The starting design was a nanobody modelled against a DUF1292 domain-containing protein from Paenibacillus. Both chains are numbered sequentially, without antibody-specific numbering.

Target: MTQPNVKVLHDLKDSFGNEIILFDEQGESTAYRILAEFEHESLAYAVIQSKELQKEGEVAIFRIVRNEDGAPELETIEDDDEWETVSELYDEMTVPSDLE

Starting nanobody: QVQLQESGGGLVQAGGSLRLSCAASGSTSSIDYMGWYRQAPGKEREFVAGIFSDGSTNYADSVKGRFTISRDNDTVYLQMNSLKPEDTAVYYCAAALSRSNDDGYSLLYWGQGTQVTVSS

Modelled complex:
Amino acid sequence: MTQPNVKVLHDLKDSFGNEIILFDEQGESTAYRILAEFEHESLAYAVIQSKELQKEGEVAIFRIVRNEDGAPELETIEDDDEWETVSELYDEMTVPSDLE
Amino acid sequence: QVQLQESGGGLVQAGGSLRLSCAASGSTSSIDYMGWYRQAPGKEREFVAGIFSDGSTNYADSVKGRFTISRDNDTVYLQMNSLKPEDTAVYYCAAALSRSNDDGYSLLYWGQGTQVTVSS
Repeated sequence: MTQPNVKVLHDLKDSFGNEIILFDEQGESTAYRILAEFEHESLAYAVIQSKELQKEGEVAIFRIVRNEDGAPELETIEDDDEWETVSELYDEMTVPSDLE
Repeated sequence: QVQLQESGGGLVQAGGSLRLSCAASGSTSSIDYMGWYRQAPGKEREFVAGIFSDGSTNYADSVKGRFTISRDNDTVYLQMNSLKPEDTAVYYCAAALSRSNDDGYSLLYWGQGTQVTVSS
């Protein structure tokens, strides 16, 4: 039995505002709105959404990592169990459970 | 961290020219990409031109043949010739660092923007 323990972050929003642009290895760039940033079990996560994802009611979830100079990068979550856990934590953050 | 400062914007008549500059400061040794984007009122920000550390360039179709991007170390330039009223926008400099992981994505850093206004 695990208890969720999240710490809300705002480091990406403080540096980039409400929108970030991701570059891929093909040189393509895509704009995403930042929906959430949080830490869980010493790992940082971002939940973001492009216009295409918004049309489908979906989000993208990445780990936030930092290079040697402290600059952030987004890393793919390949472990399905990790992805599901983070997705559930995000869902809990977006549901008003005790008001309205 | 990377900070970007644009300069060179202003008011110009159609057919005229402007040269934009953008200086990067901070942790600039790992910058792999610098580029220019623009946003007109009520429109989405759009790509204009980009240049990678290997010197390769790319341009939006709407500016090919009129605009030239160039880079000198941590400063990127956009030479804008044959300007048209539809080029009116806030122009933003952007930079991306080299990725440390093939499975990851780098993020664009942005400047504050410089206004370019082309009168008819």

The nanobody sat on the target mainly through CDR3. Its Y105, S106 and L108 formed backbone hydrogen bonds with target L74, F23 and I21, respectively, while its L107 lay against a hydrophobic patch of target F16, I20, P72 and L74. Binder Y33 and F52, from the other CDRs, rested on target F23. Binder S100, N101 and D103 faced an acidic stretch containing target E73, E75 and E78.

All structures and changes in binding described here came from computation, not experiment. Each mutant was built on the running best, initially the starting design, and compared with it.

## Mutant 1

The CDR3 mutations N101H, D103T and S106L together scored level with the running best, which was kept. The pose shifted. H101 traded a hydrogen bond to target E75 for one involving the backbone at target E73, T103 removed a negative charge near target E78, and L106 bonded to the backbone of target I21 instead of F23. Gains and losses apparently balanced.

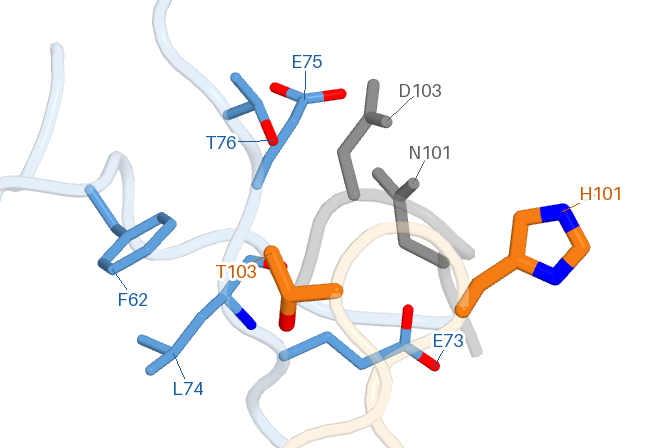
D103T and N101H near target F62, E73 and E75, with the old binder laid onto the new pose, old side chains in gray, new ones in orange and target residues in blue. The close-ups each come from a single predicted structure, whose polar contacts are dashed; only those that persist from model to model count as bonds in the text.

## Mutant 2

F52W, in CDR2, was predicted to be harmless but no improvement, and was not retained. The larger ring kept its contact with target F23 and also reached target G27. There seemed to be room for tryptophan, but little reward for the added surface.

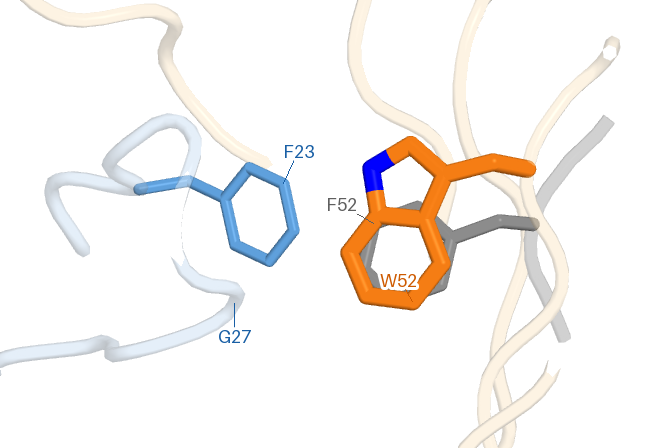
F52W beside target F23 and G27.

## Mutant 3

Combining Y33T in CDR1 with N101M and G104R in CDR3 left predicted affinity essentially unchanged, so the running best stood. T33 still touched target F23. R104 formed a salt bridge with target E75 and leaned on target V65, but M101 gave up the hydrogen bond to E75, and binder S100 lost its bonds to target E73. The new charge pair may have merely offset these losses.

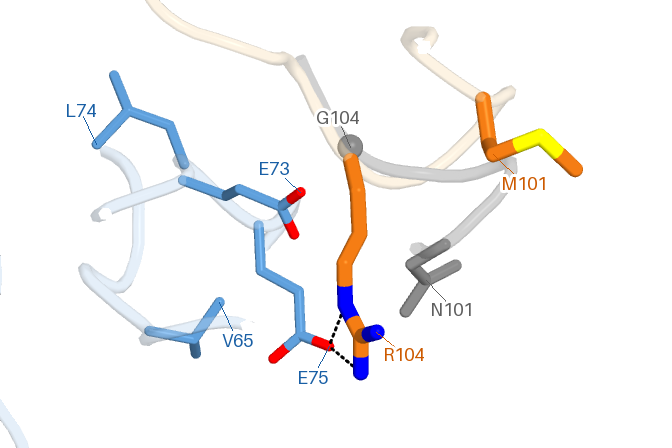
G104R and N101M with target V65, E73, L74 and E75.

## Mutant 4

L97K, N101L and L108F, all in CDR3, gave a predicted loss and were discarded. The mutant could not be placed reliably on the target. Previously, L97 had only grazed the target, N101 had bonded to target E75, and L108 had covered target I21 and F23. Leucine cannot make asparagine's side-chain hydrogen bond, but other replacements at 101 had been tolerated, so the cause remained unclear.

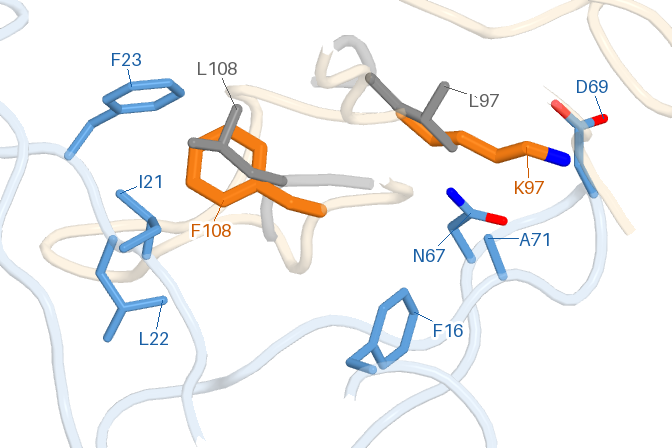
L108F and L97K with target I21, F23, N67 and A71.

## Mutant 5

With F52Y, the modelled interface neither improved nor deteriorated appreciably, and the mutation was set aside. Tyrosine met target F23 as phenylalanine had, and its hydroxyl found no partner on the target. Elsewhere, binder N101 lost its hydrogen bond to target E75, suggesting that this bond mattered little.

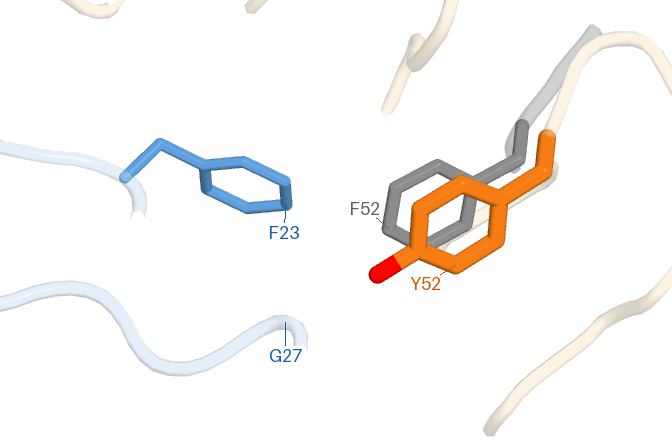
F52Y beside target F23 and G27.

## Mutant 6

The CDR3 mutation L107T was expected to reduce affinity sharply and was rejected. No dependable binding mode emerged. Leucine had nestled among target F16, I20, P72 and L74. Threonine is shorter and carries a hydroxyl, so it probably left this patch poorly covered while bringing a polar group into oily surroundings.

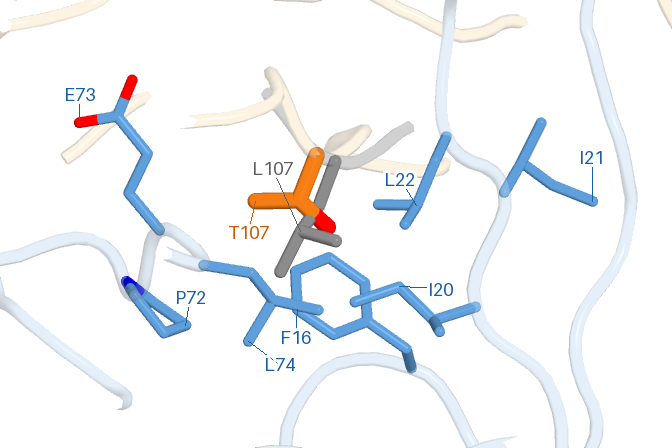
L107T among target F16, I20, P72 and L74.

## Mutant 7

S27N in CDR1, together with S106M and L108I in CDR3, scored far below the running best and was dropped. The nanobody's position became uncertain. S27 had been peripheral, whereas S106 and L108 had paired with the backbone of target F23 and I21. Altered side-chain shapes may have disturbed that pairing, although no single mutation could be blamed.

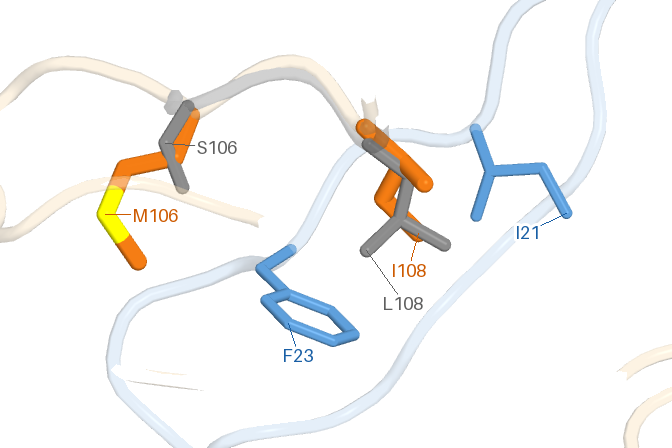
L108I and S106M next to target I21 and F23.

## Mutant 8

D32L in CDR1, with L107I and L108Y in CDR3, gave a predicted gain and became the running best. D32 had made no lasting contact, but L32 settled against target F23. I107 preserved leucine's hydrophobic contacts. Y108 kept the backbone bond to target I21 and spread across target L22 as well as I21 and F23. Fuller burial of this nonpolar surface, and one less acid facing an acidic target, were plausible reasons, though the contributions could not be separated.

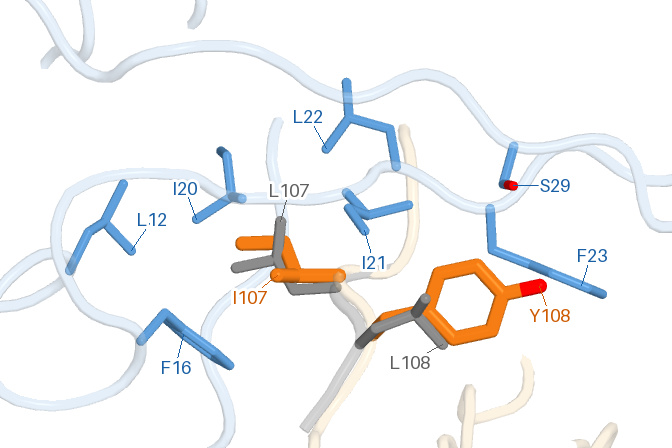
L107I and L108Y against target F16, I20, I21, L22 and F23.

## Mutant 9

S27H in CDR1, with Y108F and Y109M in CDR3, was predicted to be harmful and was not kept. H27 added a hydrogen bond to target D69. However, F108 exchanged contact with target L22 for S29, and M109 only brushed target F16, on which tyrosine had rested. The peripheral bond apparently could not compensate for looser hydrophobic packing.

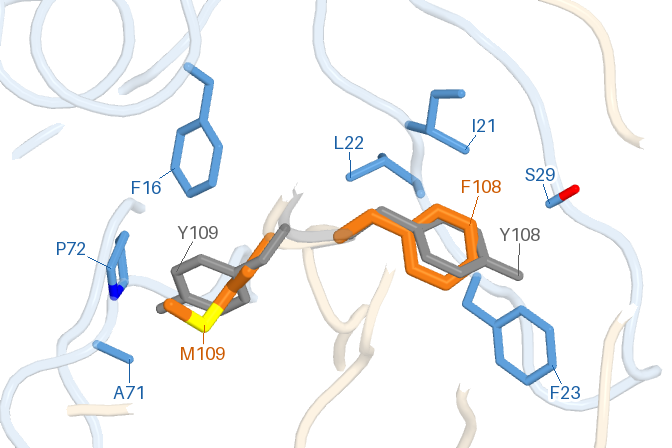
Y108F and Y109M with target F16, I21, L22, F23 and S29.

## Mutant 10

Y105M, in CDR3, brought a large predicted loss, and tyrosine stayed. The model gave no trustworthy arrangement of the complex. Y105 had lain against target L22 and F62 while its backbone bonded to target L74. Methionine is hydrophobic too, but its flexible chain probably could not replace a broad, rigid ring.

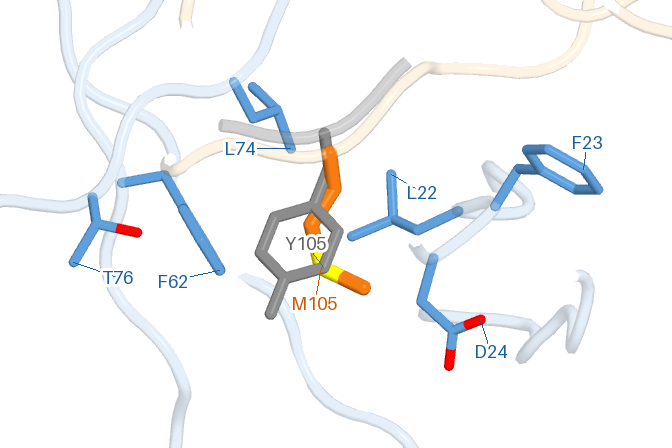
Y105M near target L22, F62 and L74.

## Mutant 11

With L32V and Y33L in CDR1 and R99K in CDR3, the modelled interface deteriorated greatly, and the mutant was abandoned. L33 still met target F23, but the shorter V32 no longer did. R99 had lain along target E25 and formed a salt bridge with it, whereas K99 hardly reached it. Keeping the charge thus did not keep the interaction, perhaps because lysine lacks arginine's reach and flat guanidinium group. Any of the mutations could have contributed to the decline.

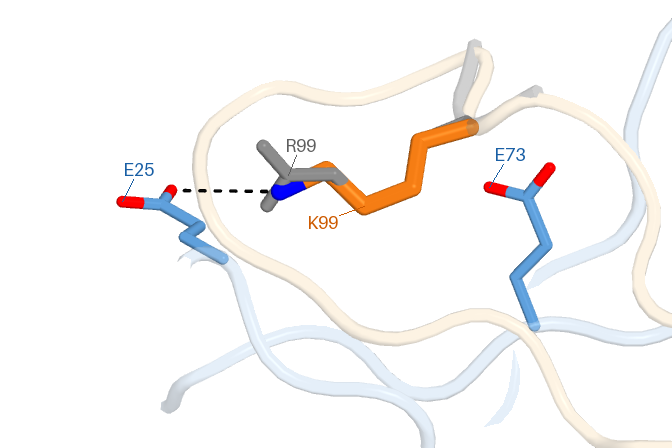
R99K near target E25 and E73.

## Mutant 12

Y105N scored far below the running best and went no further. Its placement on the target was unresolved. A small polar amide offers little to target L22 and F62, which the ring had covered. Together with the methionine result, this suggested that backbone bonding to target L74 needed the support of a large, probably aromatic, side chain.

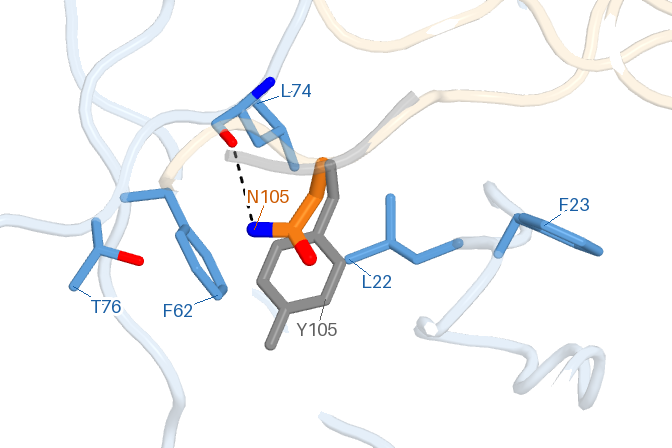
Y105N near target L22, F62 and L74.

## Mutant 13

The CDR3 mutation S106R was expected to reduce affinity severely, so serine remained. No convincing complex was obtained. S106 had held target F23 through a backbone hydrogen bond, and a long, charged side chain may have been hard to accommodate there. Size alone was an incomplete explanation, since leucine had been tolerated in mutant 1, albeit with other mutations and a shifted pose.

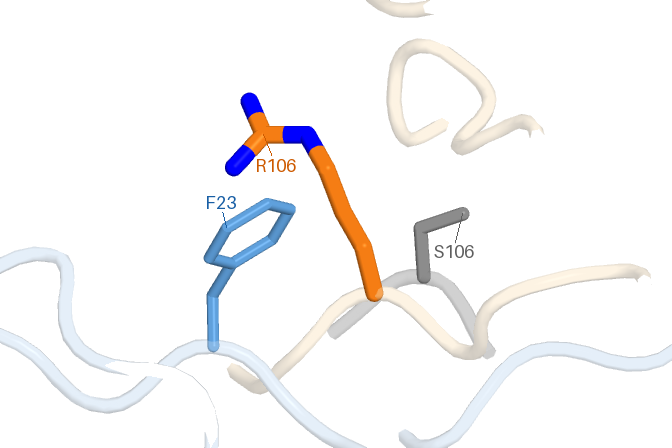
S106R beside target F23.

## Mutant 14

L32G in CDR1, combined with Y105R and Y109T in CDR3, was predicted to be very harmful and was discarded. The binding geometry was left undetermined. The mutations removed side chains that had covered target F23, L22 and F62, and F16, respectively. Given the earlier single mutants, losing Y105 might have been enough by itself.

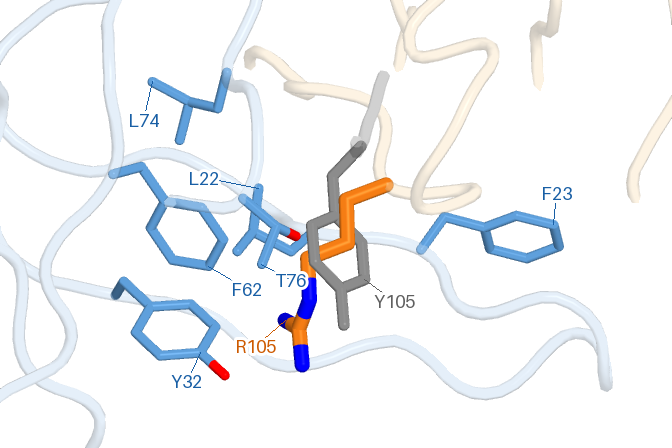
Y105R with target L22, F23, Y32 and F62.

## Mutant 15

D103R, in CDR3, was expected to enhance affinity and was carried forward as the running best. Aspartate had placed a negative charge near target E78. Arginine kept the backbone bonding to target T76, lay against target E75 and E78, and formed a salt bridge with E75. Turning repulsion into attraction probably outweighed the new proximity to positively charged target R63.

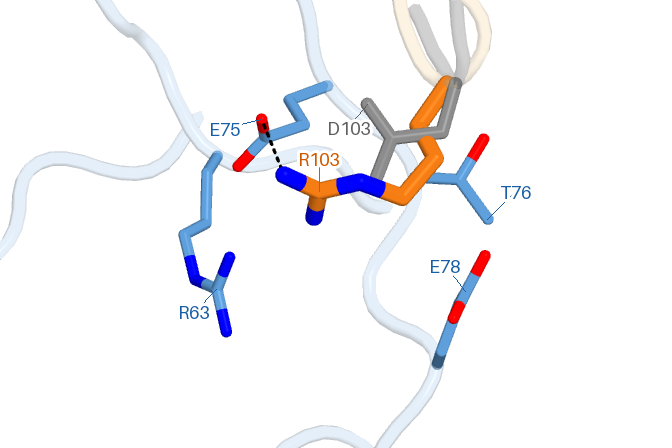
D103R among target R63, E75, T76 and E78.

## Mutant 16

The CDR3 mutations R103Y, Y108L and Y109V scored below the running best and were not adopted. Y103 retained a backbone bond to target T76 but lost the salt bridge with target E75. L108 no longer covered target L22, V109 lost hold of target F16, and binder L32 slipped off target F23 and E25. Both charge pairing and packing diminished, and either could have explained the result.

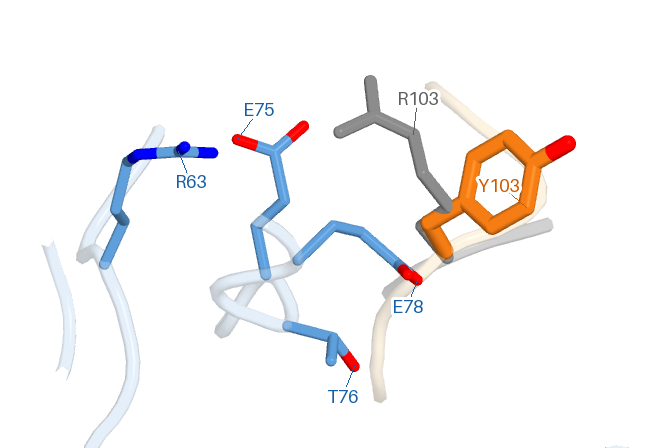
R103Y among target R63, E75, T76 and E78.

## Mutant 17

G104S, in CDR3, was predicted to be helpful and joined the running best. Glycine had only skimmed target L74 and E75. Serine hydrogen-bonded to target E73 and rested against E75, while binder I107 gained contact with target P72. A small hydroxyl donor suits an acidic surface, and replacing glycine may also have steadied the loop.

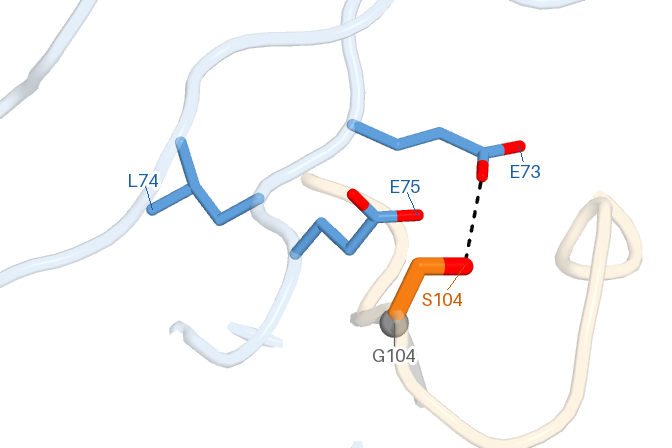
G104S beside target E73, L74 and E75.

## Mutant 18

S30R in CDR1, with F52W and N58K in CDR2, produced a predicted gain and became the running best. R30 formed salt bridges with target E68 and D69, where serine had made only glancing contact. W52 exchanged packing on target F23 and E25 for a hydrogen bond to the E25 backbone and contact with target Q26. K58 bonded to the backbone of Q26, whereas asparagine had no steady partner. Binder Y37 and Y108 also gained bonds to the backbone of target G27. F52W alone had been neutral in the starting design, so the benefit may have come from the added positive charges or from the combination.

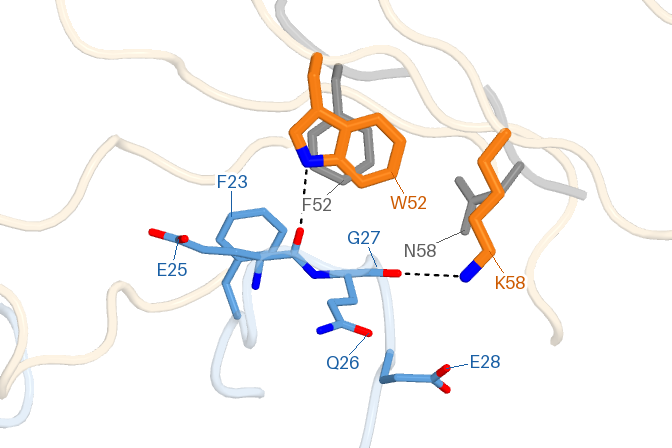
F52W and N58K near target F23, E25, Q26 and G27.

## What the predictions favored

Mutant 18 was the best design overall. It scored far above the start, had a confidently modelled interface, and carried S30R, D32L, F52W, N58K, D103R, G104S, L107I and L108Y.

Final nanobody: QVQLQESGGGLVQAGGSLRLSCAASGSTSRILYMGWYRQAPGKEREFVAGIWSDGSTKYADSVKGRFTISRDNDTVYLQMNSLKPEDTAVYYCAAALSRSNDRSYSIYYWGQGTQVTVSS

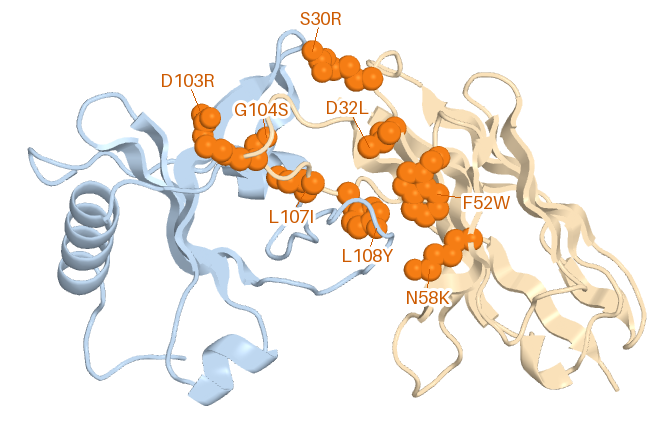
The whole final complex, with the target in pale blue, the binder in pale orange and the side chains that differ from the start as orange spheres.

The predictions favored a CDR3 that paired its backbone with target I21, F23, L74 and T76 and covered the neighboring hydrophobic surface. The clearest requirements were tyrosine at binder 105, against target L22 and F62, and leucine or isoleucine at binder 107, against target F16 and I20. Tyrosines at binder 108 and 109 and leucine at binder 32 extended this cover, although the evidence for them came only from combined mutations.

Around this core, the target's acidic residues favored positive charges and hydrogen-bond donors. Binder R103 at target E75 and binder S104 at target E73 each gave a predicted gain alone. Binder R99 at target E25, R30 at target E68 and D69, and W52 and K58 along the target E25–Q26 backbone fitted the same pattern, without individual proof.

The predictions argued against replacing the ring at binder 105, putting a small polar residue at 107, or leaving an acid at 103. Positive charge was no general remedy on this acidic target: arginine was favored at binder 103, where it met a carboxylate, and strongly disfavored at 106, within the backbone-paired core.